Recognition of a Bacillales DUF1722 protein by a helical minibinder

The target is a DUF1722 domain-containing protein from Bacillales: MKRRGMIEKLWTEEKYKVMMHSQKHYNLIREELKKDISIETLEILINDAFKITPESGSVINTADHMWGYFKKVCTAAEKNEYMRLKEAYKKEEVPAEKMLAFIRKSADKYEVDYLQKSTVLHK

The starting binder has 67 residues: NEFDSDSFLGRSLRFDDKFDEFDKLLDQLEKDGEDEELRKQVEEEEADLYEEFHKIMNDRFKELENQ

Structure prediction before any mutation:
């Protein structure tokens, strides 16, 4: 795989995990990618983001972005379950993992390759 | 060494910009007391954007598998 393809693959696989950890780093990395950064620099910036504890707003924002891939295919019951889990997370009744697990299940059901490769959904 | 905005990475970043615009709109609608019809329209446009992006990503993953 060529160096440019390696950068694309790494960012594709990690961008939602970065977004969950830090919206600031997500925005920073997007701008740095326009500057022809090395894969080594990209890895450093990604790992810096992972040192930041996710805030609830960033977790919800990330989950909503991933759920977007199902909006045209999901059933009403699946939409209602996602909304229920999101509200329960906001009320601190369930951990973020409950939302992420449901999104992972949906990605497998609907064969959304992009989400299946996204490391934020991996254990 | 000029950034190629038409490359896969460039197109992906432009989609992220559009998602940011939708994020801002939906957040504002939630905070301001919603115009339900406008919120539904924004959500439908966003869903169309996710579908388009998914097609582009699938094509790219197939290309990478062949490298």
């Amino acid at each position: 795989m060529k160096r440019r393809g390696m950068i694309e693959k790494l960012w594709t696989e990690e961008k939602y995990k970065v977004m969950m950890h830090s919206q600031k780093h997500y925005n920073l990395i997007r701008e740095e990618l326009k500057k022809d950064i090395s894969i080594e620099t990209l890895e450093i910036l990604i790992n810096d983001a992972f040192k930041i504890t996710p805030e609830s707003g960033s977790v919800i924002n990330t989950a909503d972005h991933m759920w977007g891939y199902f909006k045209k295919v999901c059933t009403a019951a699946e939409k209602n379950e996602y909304m229920r889990l999101k509200e329960a997370y906001k009320k601190e009744e369930v951990p973020a993992e409950k939302m992420l697990a449901f999104i992972r299940k949906s990605a497998d059901k609907y064969e959304v390759d992009y989400l299946q490769k996204s490391t934020v959904l991996h254990k | 060494n000029e950034f190629d905005s038409d490359s896969f990475l460039g197109r992906s970043l432009r989609f992220d910009d559009k998602f940011d615009e939708f994020d801002k709109l939906l957040d504002q609608l939630e905070k301001d007391g919603e115009d339900e019809e406008l919120r539904k329209q924004v959500e439908e446009e966003e869903a169309d954007l996710y579908e388009e992006f998914h097609k582009i990503m699938n094509d790219r993953f197939k290309e990478l598998e062949n490298q």

The site is largely helical and combines positive charges with aromatic surface. The binder's first helix sets Asp16, Asp17 and Asp20 against a basic patch formed by target Lys15 and Arg30. Its second helix lays Tyr50, Phe53, His54 and Phe61 over the region of target Tyr69 and Tyr114, and offers carboxylates to target Lys71 and Lys72. All structures and outcomes here are computed predictions, untested by experiment.

Each step modifies the best binder so far, called the incumbent. The first models Ala47Gln/Asn58Arg, which appears to impair binding severely. In the incumbent, Ala47 rests against target Lys72 and Asn58 only grazes target Asp113. Both replacements are longer and might crowd the interface, but the variant cannot be placed reliably on the target, so neither can be singled out. The starting design stays.

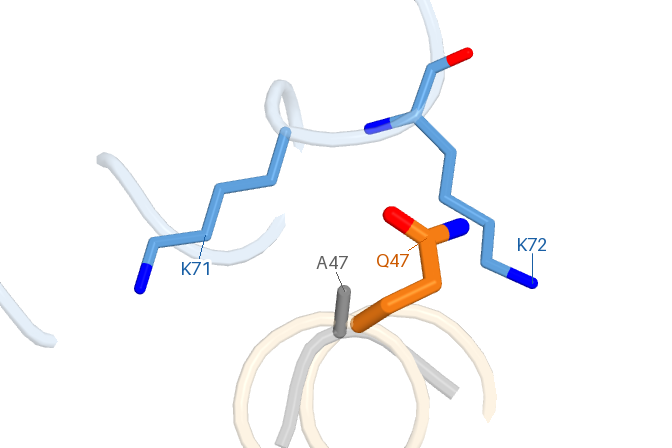
Ala47Gln is overlaid on the earlier pose, with the old side chain gray, the new one orange, and target Lys71 and Lys72 blue. Dashes in these pictures mark polar contacts in a single prediction; some don't hold up in repeat predictions, and the text doesn't count them.

The complex formed with Asp17Glu/Glu43Tyr is likely tighter than the incumbent's. Longer by one methylene, binder residue 17 moves its salt bridge from target Arg30, which binder Asp20 also serves, to target Lys34. Binder Tyr43 lies against target Lys71, whereas the glutamate had no stable partner. Better distributed charge pairing or a ring against the lysine's hydrocarbon stem could account for the gain. Both substitutions are carried forward.

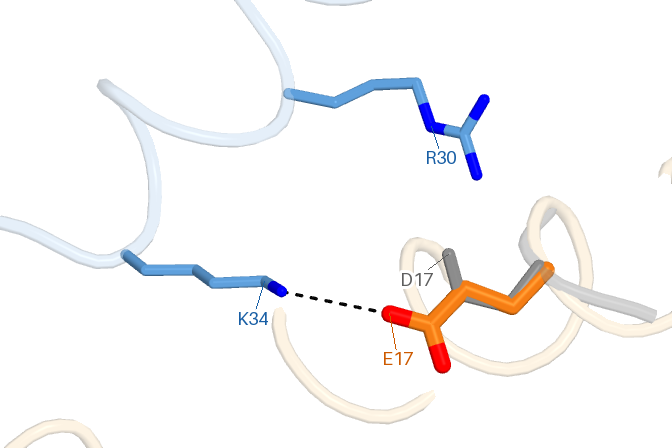
Asp17Glu is shown with target Arg30 and Lys34.

The Glu17Gly/His54Arg variant is predicted to bind far worse, and is set aside. Glycine cannot keep the bridge to target Lys34 and tends to weaken helices. Arginine replaces a compact ring, seated on target Tyr69 and Val112, with a long cation. Without a dependable structure for the variant, either explanation remains open.

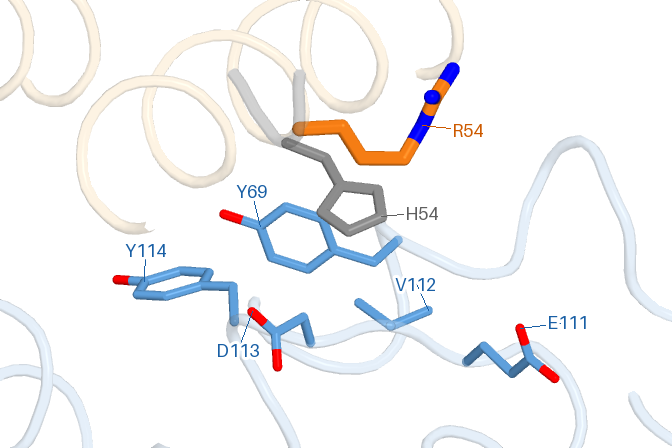
His54Arg is overlaid on the earlier pose near target Tyr69, Val112 and Asp113.

Judged against the incumbent, Arg60His/Leu64Gln confers greatly diminished binding in the model. Binder Arg60 pairs with target Glu8, and binder Leu64 covers target Met1 and Gly5. A shorter, mostly neutral histidine and a polar glutamine plausibly serve these roles poorly, although their own contacts cannot be established. The incumbent stands.

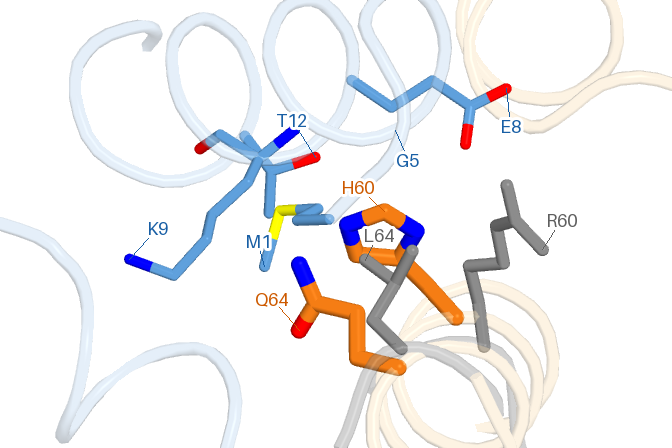
Arg60His and Leu64Gln are overlaid on the earlier pose near target Met1, Gly5 and Glu8.

The computed outcome of Phe19Leu/Phe53Asn is a complex of about unchanged stability. Binder Leu19 settles against target His65, which the phenylalanine only brushed. Binder Asn53 trades packing against target Tyr69 and Tyr114 for a hydrogen bond to that same Tyr69, while binder Met57 loses touch with target Thr12. Gains and losses may cancel, and the pair is not adopted.

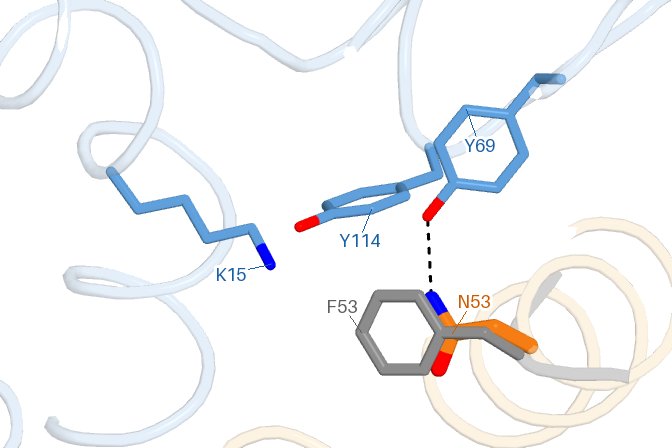
Phe53Asn is shown with target Lys15, Tyr69 and Tyr114.

For Ser12Phe/Ala47Leu, the model expects binding to rise. Binder Ser12 had no lasting contact, but the phenylalanine nestles among target Trp11, Thr12, Lys15 and Tyr114. Binder Leu47 merely skims target Lys72, and the bridge from binder Asp48 to that lysine disappears. Burial of the new ring is thus the likelier source of the gain, though the substitutions are not tested apart. Both enter the incumbent.

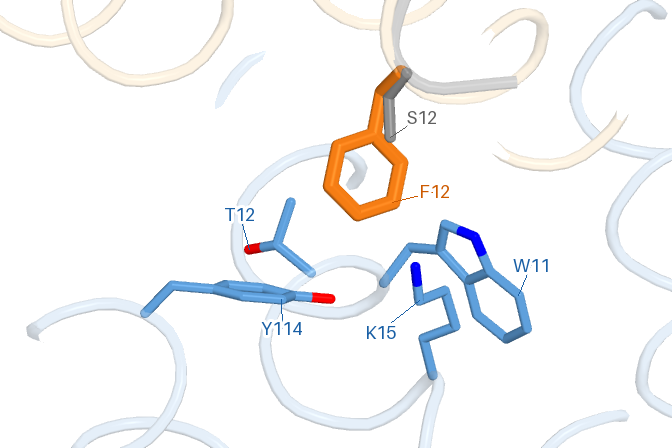
Ser12Phe is shown with target Trp11, Thr12, Lys15 and Tyr114.

The next step models Asp4Ser/Glu63Gln, which appears to impair binding greatly and is dropped. Neither binder position holds a steady contact before or after, and the scattered gains and losses elsewhere do not explain the result. Removing negative charge might weaken long-range attraction to the basic site, but that is conjecture.

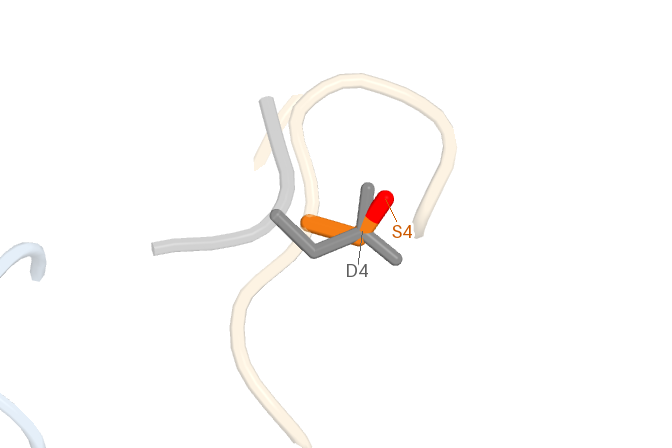
Asp4Ser is shown, with no target residue close enough to draw.

With Glu34Ala/Phe53His, the complex is likely about as tight as the incumbent's. Binder residue 34 lies in a loop and engages the target in neither form. Binder His53 preserves the ring packing against target Tyr69 and Tyr114 and adds a hydrogen bond to the former. The extra bond brings no evident net advantage, and the incumbent is retained.

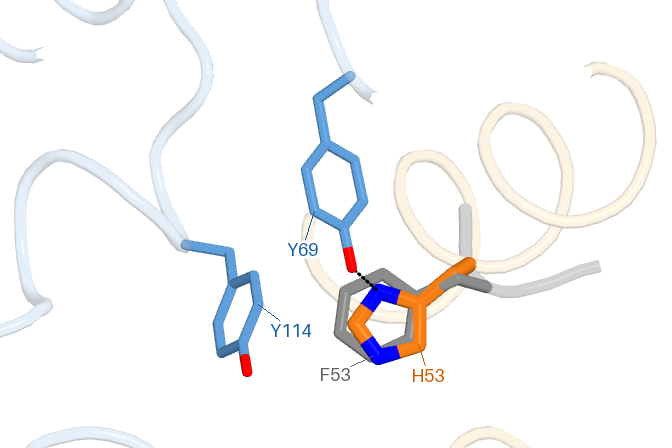
Phe53His is shown with target Tyr69 and Tyr114.

The Leu9Ile/Met57Phe variant is computed to bind much worse. Binder Leu9 touches target Glu8 and Leu33, while binder Met57 lies at the edge of target Tyr114. Isoleucine branches nearer the helix backbone, and phenylalanine is bulkier and less pliable than methionine, so either could disturb the fit. No reliable bound arrangement emerges to decide the matter, and neither is kept.

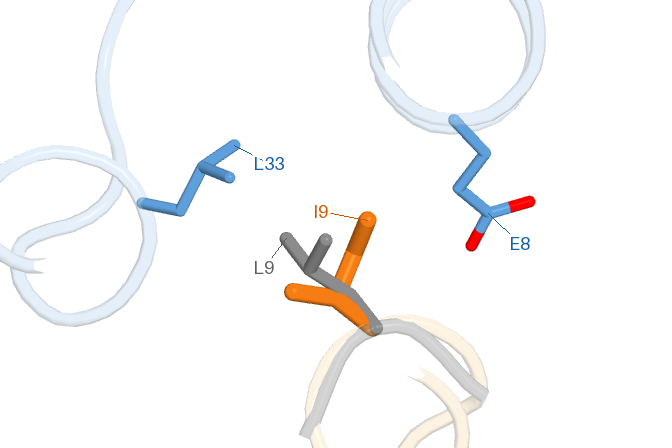
Leu9Ile is shown with target Glu8 and Leu33.

Relative to the incumbent, Phe3Gln/Asp20Gln confers sharply diminished predicted binding and is discarded. Phe3, in the binder's opening loop, leans on target Lys34, and binder Asp20 forms a salt bridge with target Arg30. The glutamines remove a hydrophobic ring and a complementary charge together. The variant's placement is too uncertain to apportion the loss.

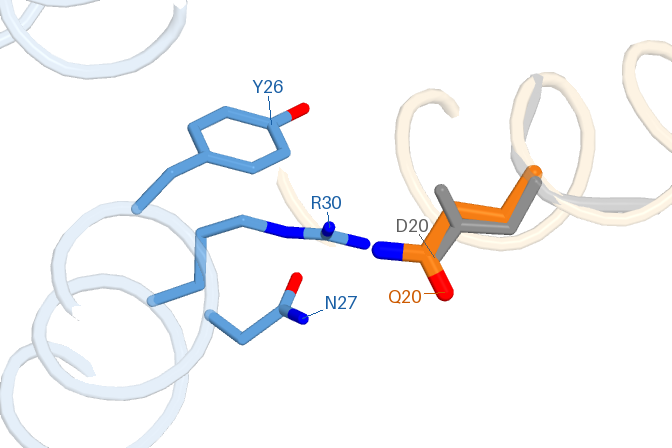
Asp20Gln is overlaid on the earlier pose near target Tyr26, Asn27 and Arg30.

The modeled outcome of Phe19Ser/Tyr50Phe is a strongly destabilized complex. Binder Phe50 still covers target Gly68 and Tyr69 but lacks the hydroxyl that bonded to the backbone of target His65. Binder Ser19 scarcely reaches that histidine, against which the phenylalanine had packed. Loosening the hold on one target residue from both helices may explain the size of the loss. The incumbent remains.

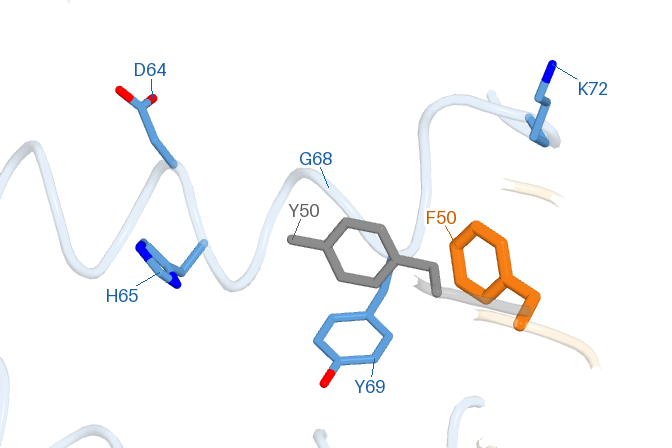
Tyr50Phe is shown with target His65, Gly68 and Tyr69.

For Leu13Phe/Glu46Arg, binding is expected to fall steeply. Binder Phe13 keeps the leucine's contacts with target Arg30 and Leu33 and adds target Lys34, although neighboring binder Phe12 parts from target Tyr114. At binder position 46, a salt bridge to target Lys71 becomes a close approach of like charges. Repulsion is the more obvious suspect, but the larger ring may contribute. Neither substitution is retained.

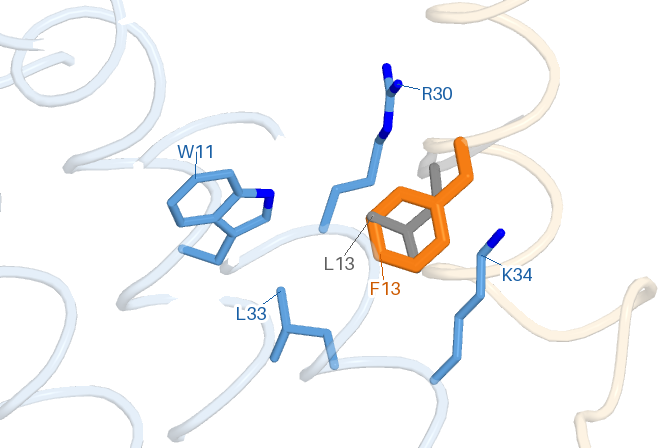
Leu13Phe is shown with target Trp11, Arg30, Leu33 and Lys34.

Modeled next is Phe3Met/Asp16Ser, which appears to weaken binding drastically and is set aside. In the incumbent, Phe3 meets target Lys34, while Asp16 forms a salt bridge with target Lys15 and a backbone hydrogen bond to target Arg30. Serine cannot supply the charge, but with no trustworthy structure this step alone cannot separate that loss from the loss of the ring.

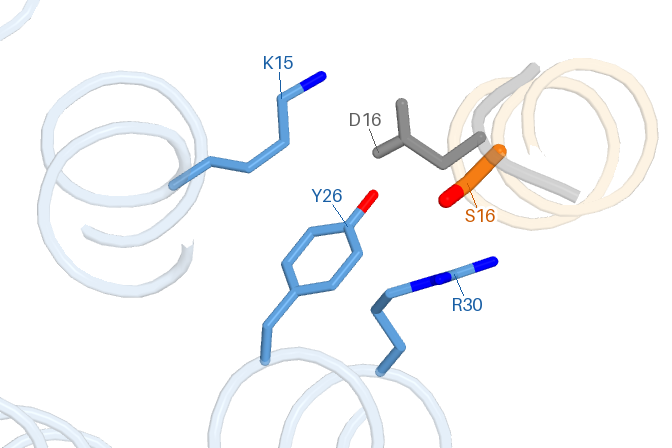
Asp16Ser is overlaid on the earlier pose near target Lys15, Tyr26 and Arg30.

The complex bearing Phe3Met/Asp16Thr is likely far looser than the incumbent's. Threonine offers more bulk than serine but still no charge for target Lys15, and the binder again finds no well-defined position. Because the methionine is common to both variants, the ambiguity persists. The incumbent is unchanged.

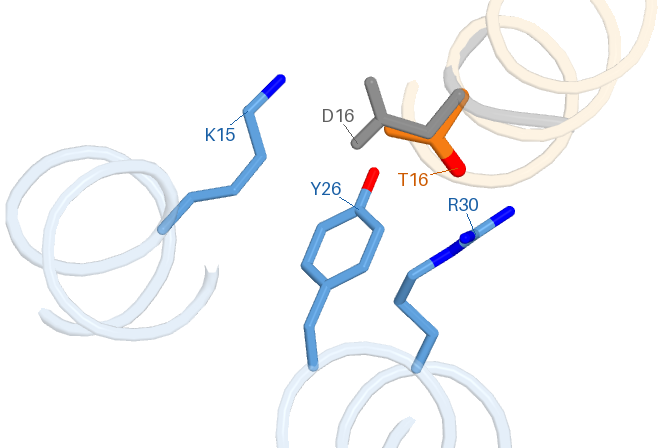
Asp16Thr is overlaid on the earlier pose near target Lys15, Tyr26 and Arg30.

The Leu13Asp/Asp16Val variant is predicted to bind far worse and is not kept. Its contacts are unresolved, but it puts a carboxylate where leucine lay against target Arg30 and Leu33, and a hydrocarbon where aspartate paired with target Lys15. Net charge is conserved, which suggests that the placement of charged and nonpolar groups matters along this helix.

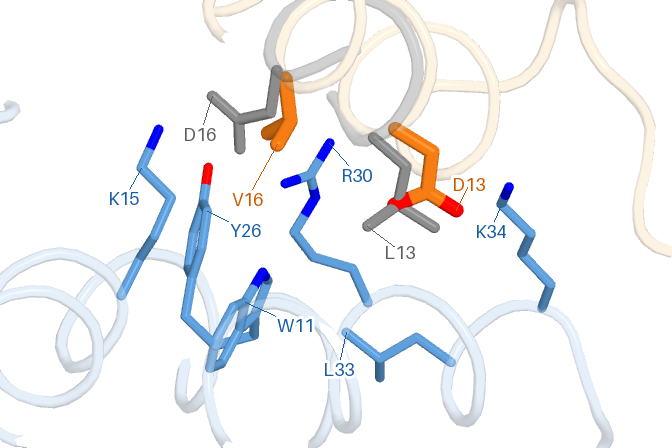
Leu13Asp and Asp16Val are overlaid on the earlier pose near target Lys15, Tyr26, Arg30 and Leu33.

Judged against the incumbent, Phe53His/Asn58Thr confers improved predicted binding, and both substitutions are adopted. Binder His53 again combines ring packing with a hydrogen bond to target Tyr69. Binder Thr58 forms a hydrogen bond with target Asp113, where the asparagine had no steady partner. Since Phe53His made little difference alongside Glu34Ala, the gain probably depends on the threonine, alone or together with the histidine.

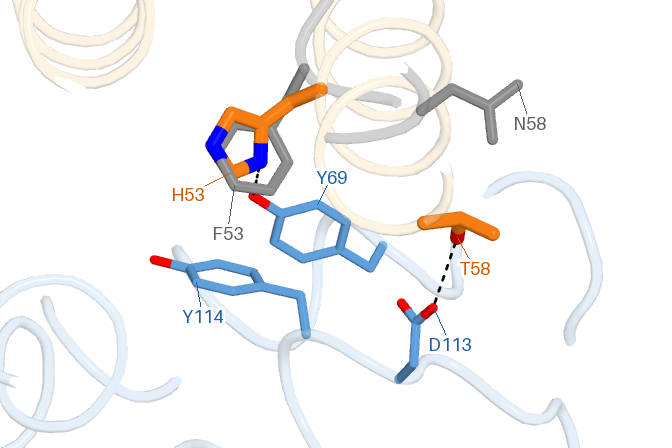
Phe53His and Asn58Thr are shown with target Tyr69, Asp113 and Tyr114.

The expected outcome of Phe3Met/Lys24Ala is a complex about as stable as before, so the incumbent stays. Binder Met3 gives up the ring's contact with target Leu33 but still lies against target Lys34, now with a hydrogen bond between their backbones. Binder residue 24 has no stable contact in either form. Although the background differs, this tolerance of methionine points to the loss of binder Asp16 as the main liability in the earlier Phe3Met variants.

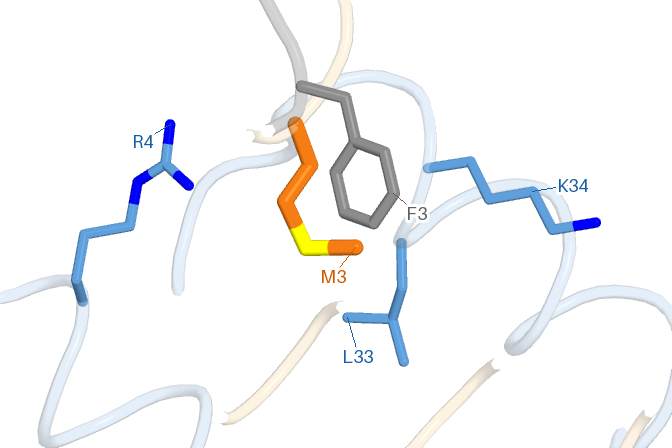
Phe3Met is shown with target Arg4, Leu33 and Lys34.

The best design overall carries Ser12Phe/Asp17Glu/Glu43Tyr/Ala47Leu/Phe53His/Asn58Thr. Its interface is modeled with confidence, and it is predicted to bind far better than the start.

Its sequence is: NEFDSDSFLGRFLRFDEKFDEFDKLLDQLEKDGEDEELRKQVYEEELDLYEEHHKIMTDRFKELENQ

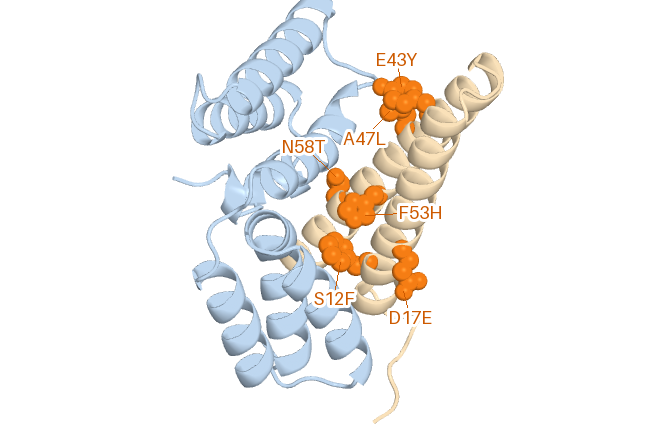
The final complex is shown with the target pale blue, the binder pale orange, and side chains that differ from the start as orange spheres.

On the binder's first helix, the predictions favor hydrophobic anchors beside well-placed acids. These are an aromatic ring at position 12 against target Trp11 and Tyr114, leucine at 13 against target Leu33, and carboxylates at 16, 17 and 20 for target Lys15, Lys34 and Arg30 respectively.

On the second helix, they favor tyrosine at 50 for the backbone of target His65, rings at 53 and 54 against target Tyr69, and a small hydrogen-bond donor at 58 for target Asp113. Position 53 seems permissive, accepting phenylalanine, histidine or asparagine. Binder Tyr43, Leu47 and nearby acids meet target Lys71 and Lys72, while binder Arg60 pairs with target Glu8 and binder Met57 and Phe61 cover target Tyr114.

Because substitutions come in pairs, individual liabilities are inferred. With that reservation, the predictions disfavor neutralizing the binder's acids at 16 and 20, facing target Lys71 with a positive charge, removing the hydroxyl at binder position 50, and introducing bulkier side chains at binder positions 54, 57 or 58.